# Mutating an antibody Fv against a Chloroflexota cupin

The starting design is an antibody Fv that sits across strands and loops of a Chloroflexota cupin, possibly one domain of a larger protein.

Target: MPAEAVHTRHQPGTSRPTDDALETLIRAEGVEPHWWSNTGGDRYQLHQHSYHKVLYCAAGSVTFQLPGSGEQILLRPGDRLDLPPGIGHTAFVGRDGVRCVEGWVP

Starting heavy and light chains: VH: QVQLQQSGAELVRPGTSVKVSCKASGYTFTDNTIQWIKQRPGQGLEWIGVIYPGDDLTDYNANFKGKATLTADKSSSIVYMQLSSLTSDDSAVYFCARPLSEKTFYLAYWGQGTTLTVSS VL: DVVMTQTPLSLPVSLGDQASISCSSSQSLELYEDFTALHWYLQKPGQSPKLLIYKVSNRDSGVPDRFSGSGSGTYFTLKISRVEAEDLGVYFCSQDLQIRRTFGGGTKLEIK

In silico complex, binder last:
Amino acid sequence: MPAEAVHTRHQPGTSRPTDDALETLIRAEGVEPHWWSNTGGDRYQLHQHSYHKVLYCAAGSVTFQLPGSGEQILLRPGDRLDLPPGIGHTAFVGRDGVRCVEGWVP
Amino acid sequence: QVQLQQSGAELVRPGTSVKVSCKASGYTFTDNTIQWIKQRPGQGLEWIGVIYPGDDLTDYNANFKGKATLTADKSSSIVYMQLSSLTSDDSAVYFCARPLSEKTFYLAYWGQGTTLTVSS
Amino acid sequence: DVVMTQTPLSLPVSLGDQASISCSSSQSLELYEDFTALHWYLQKPGQSPKLLIYKVSNRDSGVPDRFSGSGSGTYFTLKISRVEAEDLGVYFCSQDLQIRRTFGGGTKLEIK
């Protein structure tokens, strides 16, 4: 079932998951991984998706901003974010950039 | 060349509604936001809200919820702002504006403004 | 909401003078050390606002080097080293820590 609410899970400890481990987690959701990266200081415009986005930070950092609730969500390597369909969001990329992998759950 | 062309000045009575347009050109309409800003005579700038035509998302300043409604027409590349239940406090110049790029928030492109006068 | 306060409200000058405009914010505008969401706009008489300086100190394309911005945290300054007639108008500082932005009250730069 798609996520019903915004949910964040932080990676415990100091270890950084491998790219293969993150892809395995995305494939366990029944979908294919899609990698992306952005430069430090980049800001994402307001948008949403018609699908449930499962997102893992692999390197660097990014902060998601939810104008509807006012919530801000920092993702560091290993952290997961679930964005339900229709949830408006913006983001800003941390100083050292970000690399993420996501899956698009119908 | 990015251009935002707004509809002309409006003179309206209190208690009515008005619809102001902002026609976008020179870029892919669905790839960026259009934001609206109010400037009352002799006063500063007040952010009204934003629309992202790519997925029809909007967000509003709390002071304009119930006052302003933003919509987009993708086929014509026009954003509309409807203002309802007009009072003299709504008399102002209204600007539409767009960020420099998909990766920035600061507003680099501005429409020429639409003057609204609400007069009894 | 982040409150932006500008001083002075009116700044009368002679051509060739140095001008200085201050802007303060009710909270820090730093997203991180080298990224501060503070921008300056100039509105010339009868025109729409135009971006002048972004992220504290970066001049927009075509903005002369007599304009400089500085500051950090909650306090920022815009300076014009030698005012020219084309510089007259109202200057606004603005923050966009999030998409819901706010503006300072404006500073009118005008001839004595």

Numbering is sequential along each chain. Residues marked heavy or light are the antibody's; all others are the target's. CDR-H2 lies against the L46–Q48 loop, and CDR-H3 runs alongside R43 and Q45. CDR-L1 covers F92 and forms salt bridges with R95, while CDR-L3 forms one with R43.

All structures and binding effects here, however plausible, are computed rather than measured. Each variant is built on the best design so far and compared with it.

## 1. Light L31W

Q: Would I regret ordering light L31W, in CDR-L1?

A: Probably; predicted binding gets far worse. Leucine packs against R43 and F92. Tryptophan keeps F92 but leaves R43 for T63 and Q72, hydrogen-bonding to T63. The large ring may not fit the leucine's niche.

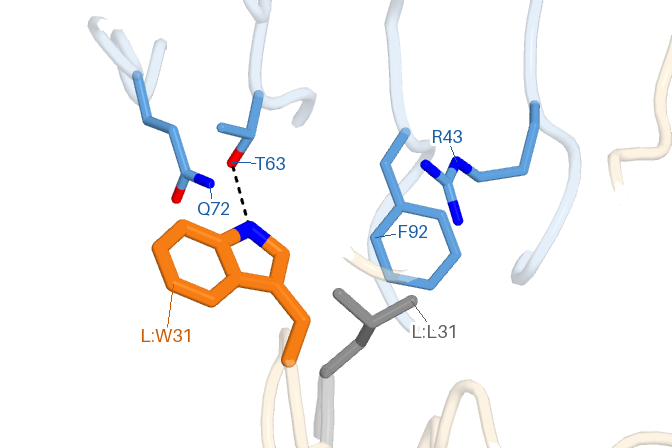
Light L31W (old side chain gray, new orange) with target R43, T63, Q72 and F92 (blue). Dashes in these pictures mark polar contacts in a single prediction; the text goes by what most predictions agree on, which may be fewer bonds.

## 2. Heavy D55Y

Q: Say whether heavy D55Y, in CDR-H2, raises binding.

A: It doesn't; it lowers predicted binding. Aspartate rests on Q48 and hydrogen-bonds to its backbone, whereas tyrosine only grazes H47. Heavy Y52 and heavy L57 also lose L46, suggesting that the bulky ring unsettles its neighbours.

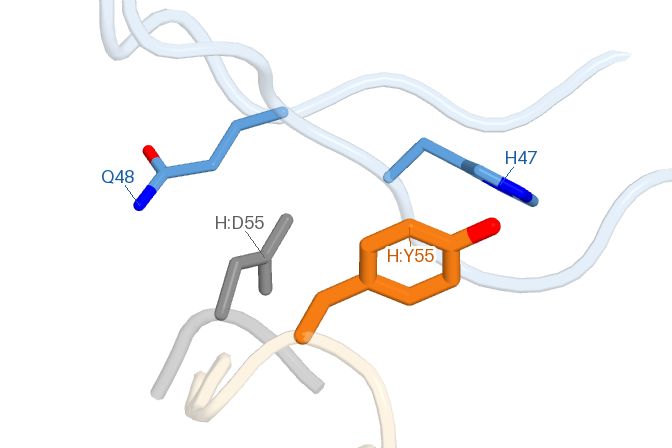
Heavy D55Y with target H47 and Q48.

## 3. Heavy P99H

Q: Does heavy P99H, in CDR-H3, strengthen or weaken the complex?

A: Neither, in the prediction. Proline hardly reaches Q45, while histidine packs against it and adds a hydrogen bond. Heavy S101 loses its backbone bond to Q45, however, which may cancel the gain. Proline stays.

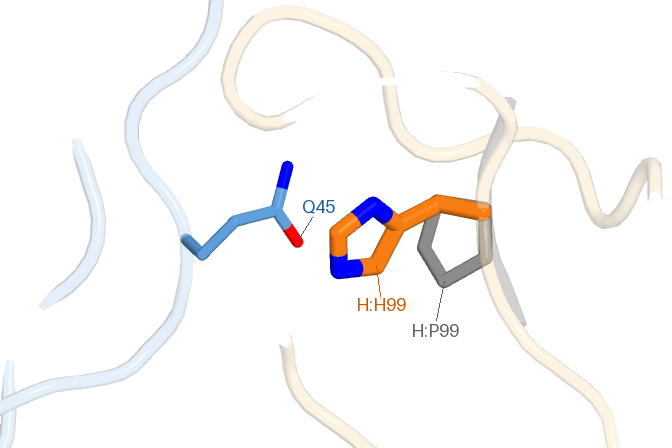
Heavy P99H with target Q45.

## 4. Heavy L57R and light L31I

Q: Does pairing heavy L57R (CDR-H2) with light L31I (CDR-L1) do anything to binding?

A: Yes, it greatly weakens predicted binding, and the variant cannot be placed reliably. Heavy L57 normally covers L46, H47, Q48 and G88, and light L31 covers R43 and F92. A long cation or a β-branched side chain could disrupt these patches, but neither mutation can be singled out.

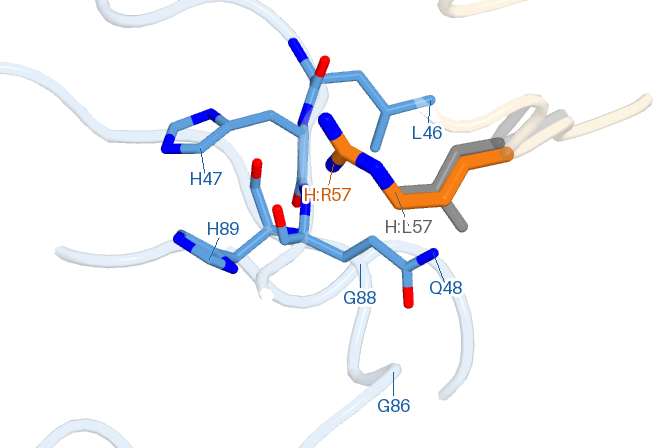
Heavy L57R, laid onto the earlier design's pose, with target L46, H47, Q48 and G88.

## 5. Heavy L57V

Q: Is heavy L57V an order I'd regret?

A: No, it improves predicted binding and becomes the best design so far. Valine keeps L46, H47 and Q48 but gives up G88, and light I99 loses T90. A shorter hydrophobic side chain may seat more comfortably, though the contacts alone don't explain the gain.

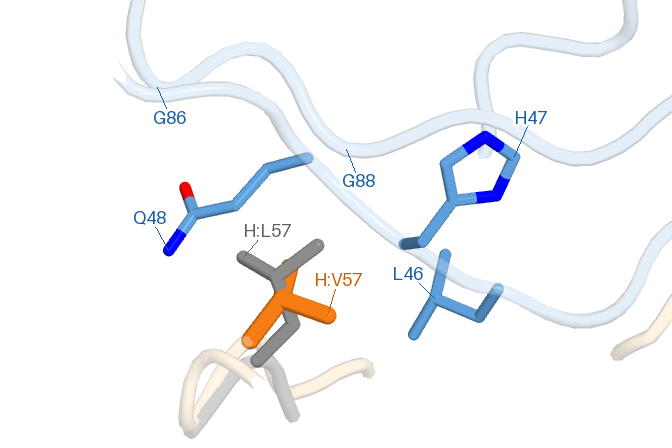
Heavy L57V with target L46, H47, Q48 and G88.

## 6. Heavy K103N and light D96E

Q: Say whether heavy K103N (CDR-H3) with light D96E (CDR-L3) raises binding.

A: It doesn't; predicted binding falls sharply, and no dependable pose emerges. Both original residues hydrogen-bond to R43 through their backbones; the lysine also rests on D42, and the aspartate pairs with R43's charge. Either mutation could disturb that arrangement.

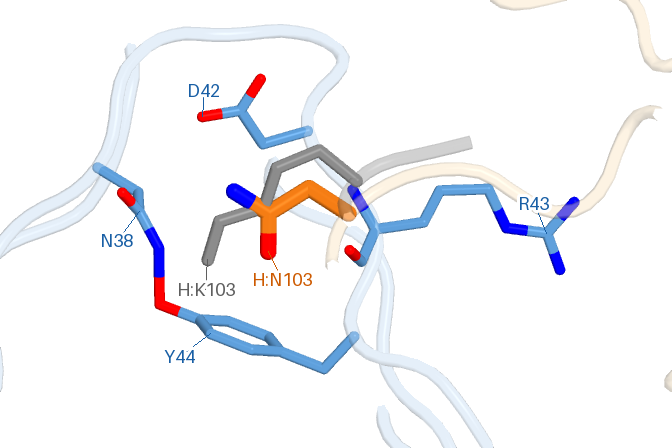
Heavy K103N with target N38, D42, R43 and Y44.

## 7. Heavy K103F

Q: Does heavy K103F strengthen or weaken the complex?

A: It is predicted to do neither. Phenylalanine preserves the backbone bond to R43 and the packing on D42, and additionally touches Y44. A positive charge seems unnecessary here, but lysine stays for now.

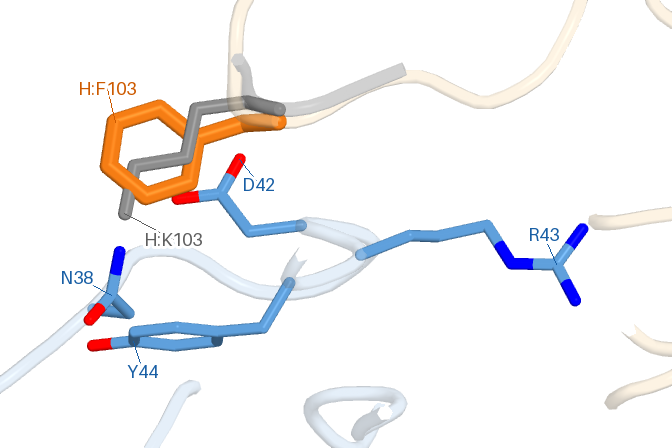
Heavy K103F with target N38, D42, R43 and Y44.

## 8. Heavy D55P

Q: Does heavy D55P do anything to binding at all?

A: Not really; it is computed to be neutral and is not kept. Proline retains H47 but loses the packing and hydrogen bonds at Q48. Those bonds therefore look dispensable, and tyrosine's penalty in variant 2 more likely reflects bulk.

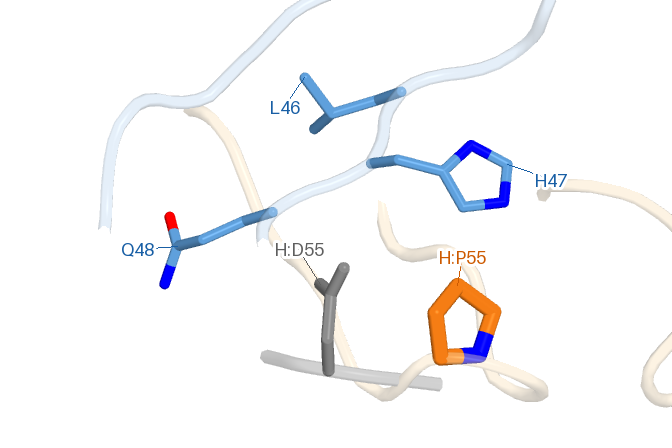
Heavy D55P with target L46, H47 and Q48.

## 9. Light D96E

Q: Would I regret ordering light D96E alone?

A: Probably; predicted binding gets much worse. Glutamate keeps the backbone bond to R43 but loses the salt bridge. The charge is identical, so the extra methylene presumably misplaces the carboxylate. This mutation could account for variant 6 by itself.

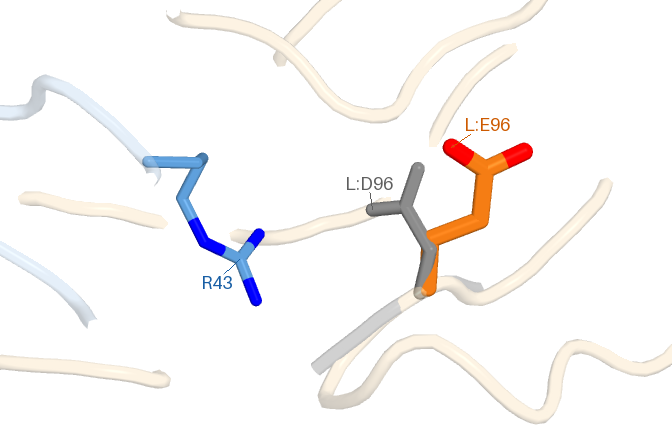
Light D96E with target R43.

## 10. Heavy E102K and light R100W

Q: Say whether heavy E102K (CDR-H3) with light R100W (CDR-L3) raises binding.

A: It doesn't; the pair lowers predicted binding steeply. Lysine retains glutamate's backbone bond to Q45, while tryptophan replaces arginine's hydrogen bond to the P67 backbone with packing. Both mutations add positive charge or bulk near the interface, but their effects cannot be separated.

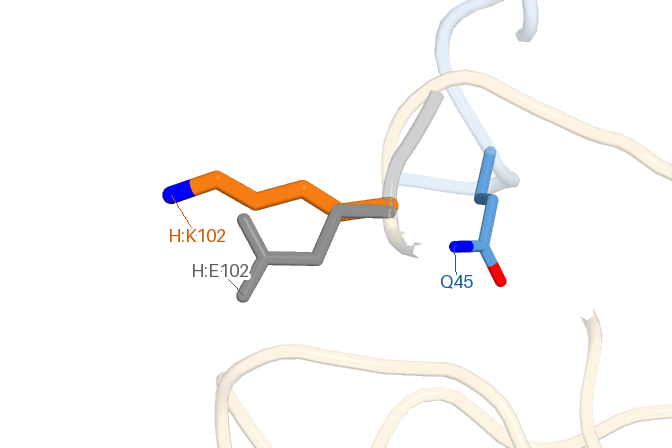
Heavy E102K with target Q45.

## 11. Light L97I

Q: Does light L97I, in CDR-L3, strengthen or weaken the complex?

A: Neither, as modelled. Both residues hydrogen-bond to R43 and Q65 through their backbone, which probably explains why side-chain branching matters little. Leucine stays.

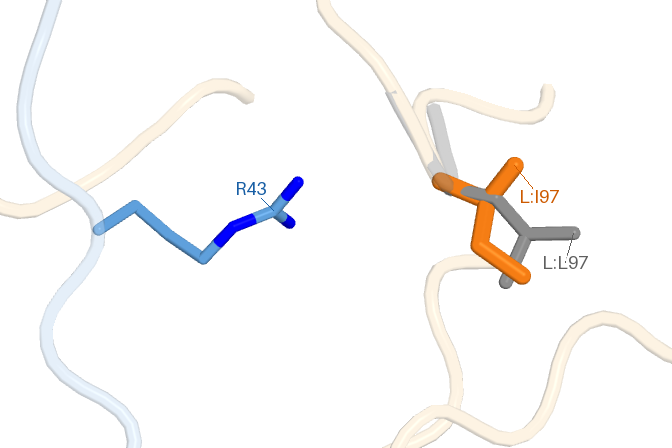
Light L97I with target R43.

## 12. Heavy K103F and light Y32D

Q: Does combining heavy K103F with light Y32D (CDR-L1) do anything to binding?

A: Yes, it strengthens predicted binding, and both mutations are carried forward. Phenylalanine again adds Y44. Tyrosine's contacts with G41, G94 and R95 give way to an aspartate that rests on F92 and hydrogen-bonds to the R95 backbone. At Q45, heavy N32 and heavy T33 gain bonds as heavy E102 and heavy T104 lose theirs.

Since heavy K103F alone is neutral, the gain points to light Y32D, alone or in combination. A small acid plausibly suits the surroundings of positively charged R95.

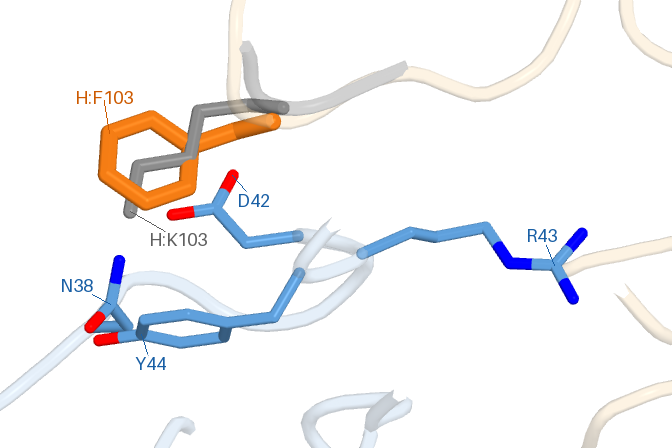
Heavy K103F with target N38, D42, R43 and Y44.

## 13. Heavy Y52N

Q: Is heavy Y52N, in CDR-H2, something I'd regret ordering?

A: No, it improves predicted binding and becomes the best design so far. Tyrosine leans on H47, whereas asparagine hydrogen-bonds to the L46 backbone, and light I99 regains T90. A compact amide seems better matched to this loop's exposed backbone.

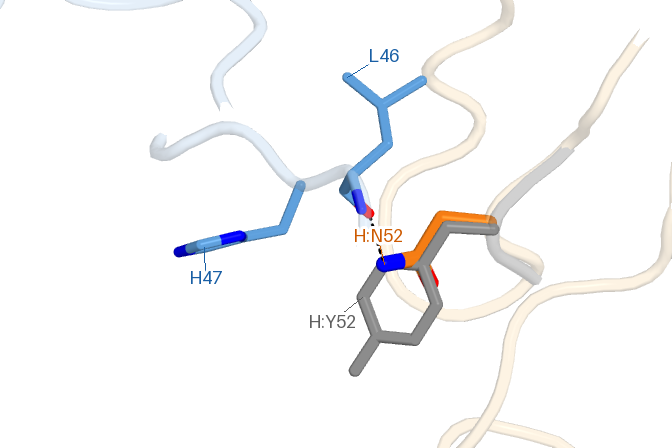
Heavy Y52N with target L46 and H47.

## 14. Heavy T33Y and light D34Q

Q: Say whether heavy T33Y (CDR-H1) with light D34Q (CDR-L1) raises binding.

A: It doesn't; predicted binding drops a long way. Tyrosine keeps the backbone bond to Q45 and reaches L46, but loses threonine's side-chain bond to Q45. Glutamine still touches R95 but cannot form aspartate's salt bridge. Either loss could contribute.

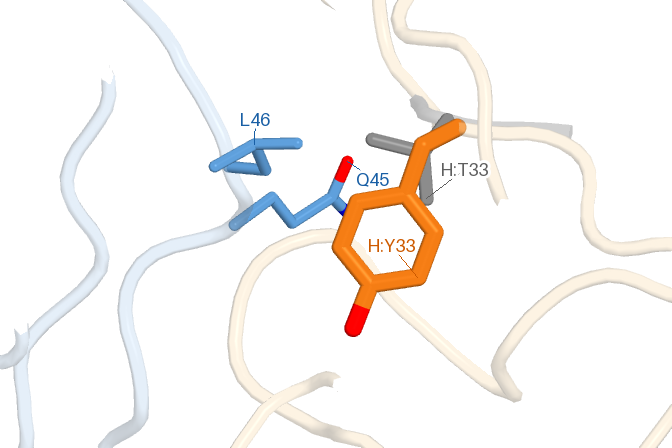
Heavy T33Y with target Q45 and L46.

## 15. Light E33T and light D34Q

Q: Do light E33T and light D34Q, both in CDR-L1, strengthen or weaken the complex?

A: They are predicted to do neither and are not kept. Both salt bridges to R95 disappear, but threonine hydrogen-bonds to it, glutamine packs against it, and light D32 forms a replacement bridge. The acids apparently cover for one another. This casts suspicion on heavy T33Y in variant 14, although no replacement bridge appears there.

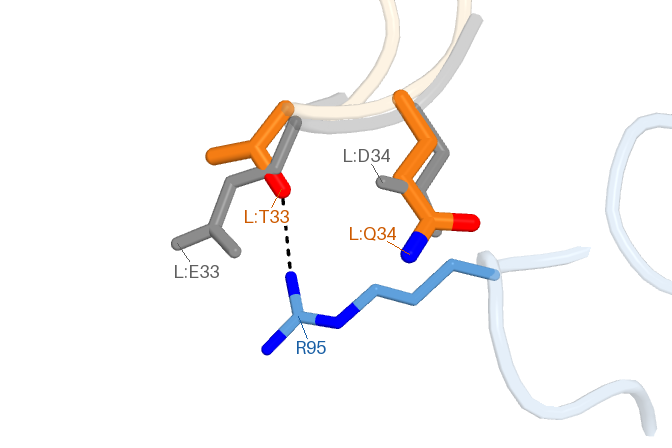
Light D34Q and light E33T with target R95.

## 16. Heavy D59W

Q: Does heavy D59W, in CDR-H2, do anything to binding?

A: Not really; the prediction is neutral. Tryptophan keeps aspartate's contact with P67 and extends to G68, suggesting spare room that offers little reward. Aspartate stays.

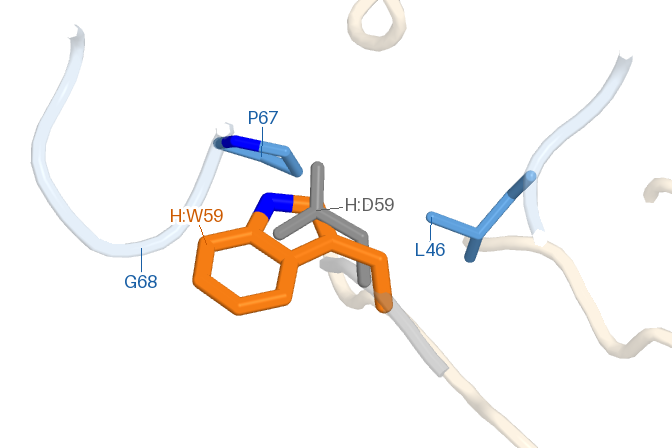
Heavy D59W with target L46, P67 and G68.

## 17. Heavy D59G

Q: Would I regret ordering heavy D59G?

A: Not really; predicted binding is about unchanged, and aspartate again stays. Glycine loses P67 and only brushes L46. With both size extremes tolerated, this side chain probably contributes little.

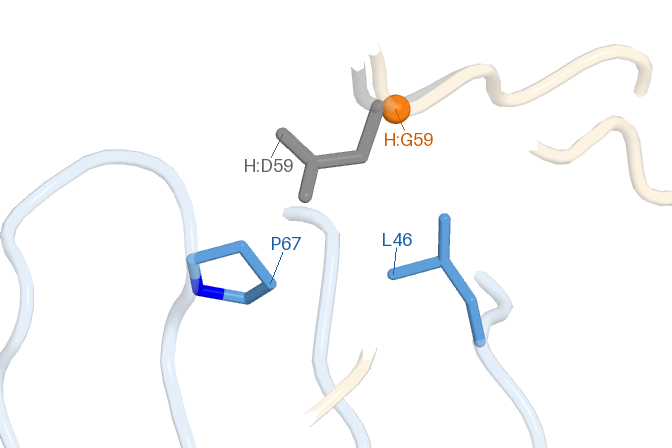
Heavy D59G with target L46 and P67.

## 18. Heavy N52I

Q: Say whether heavy N52I raises binding.

A: It doesn't; it lowers predicted binding greatly. Isoleucine cannot make asparagine's bond to the L46 backbone and scarcely meets L46 or H47. Heavy N32 and heavy T33 also lose their bonds to Q45. A small polar residue here may help seat neighbouring CDR-H1.

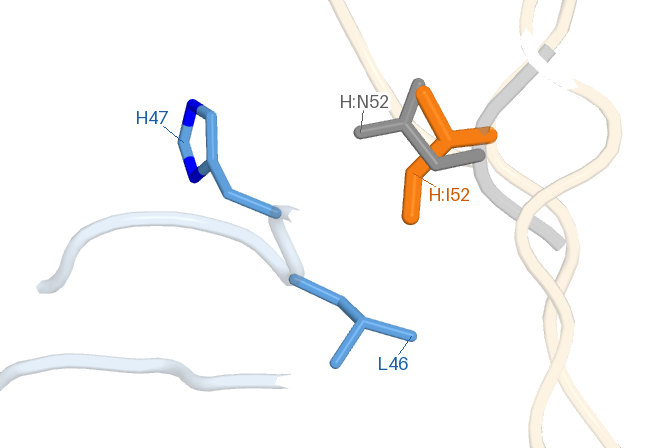
Heavy N52I with target L46 and H47.

## What this target wants

The overall best is variant 13, carrying heavy Y52N, L57V and K103F with light Y32D. It is predicted to bind far better than the start, with a confidently modelled interface.

Final heavy and light chains: VH: QVQLQQSGAELVRPGTSVKVSCKASGYTFTDNTIQWIKQRPGQGLEWIGVINPGDDVTDYNANFKGKATLTADKSSSIVYMQLSSLTSDDSAVYFCARPLSEFTFYLAYWGQGTTLTVSS VL: DVVMTQTPLSLPVSLGDQASISCSSSQSLELDEDFTALHWYLQKPGQSPKLLIYKVSNRDSGVPDRFSGSGSGTYFTLKISRVEAEDLGVYFCSQDLQIRRTFGGGTKLEIK

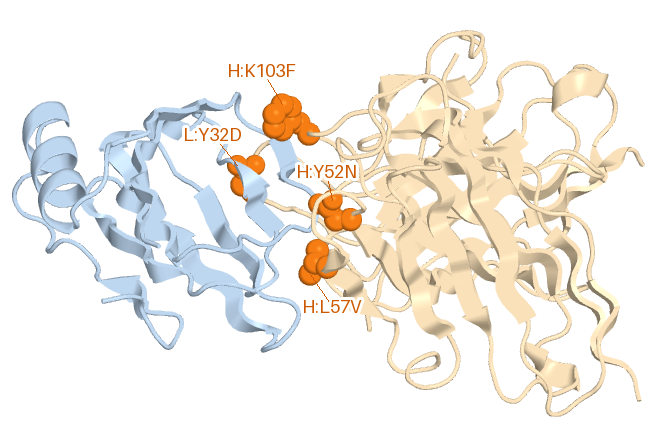
The final complex, with the target pale blue, the binder pale orange and side chains that differ from the start as orange spheres.

The predictions favor aspartate at light 96 to pair with R43, leucine at light 31 against R43 and F92, and acidic residues within light 32–34 beside R95. Along the L46–Q48 loop, they favor a small hydrogen-bonding amide at heavy 52 and a compact hydrophobe at heavy 57. Heavy N32 and heavy T33 hold Q45, with heavy F105 packed alongside, so these seem worth preserving.

Heavy 59 looks permissive, and heavy 103 and light 97, which bond through their backbones, tolerate the single mutations tried. The predictions argue against large aromatics at light 31 or heavy 55, isoleucine at heavy 52, and lengthening the acid at light 96, even with its charge intact.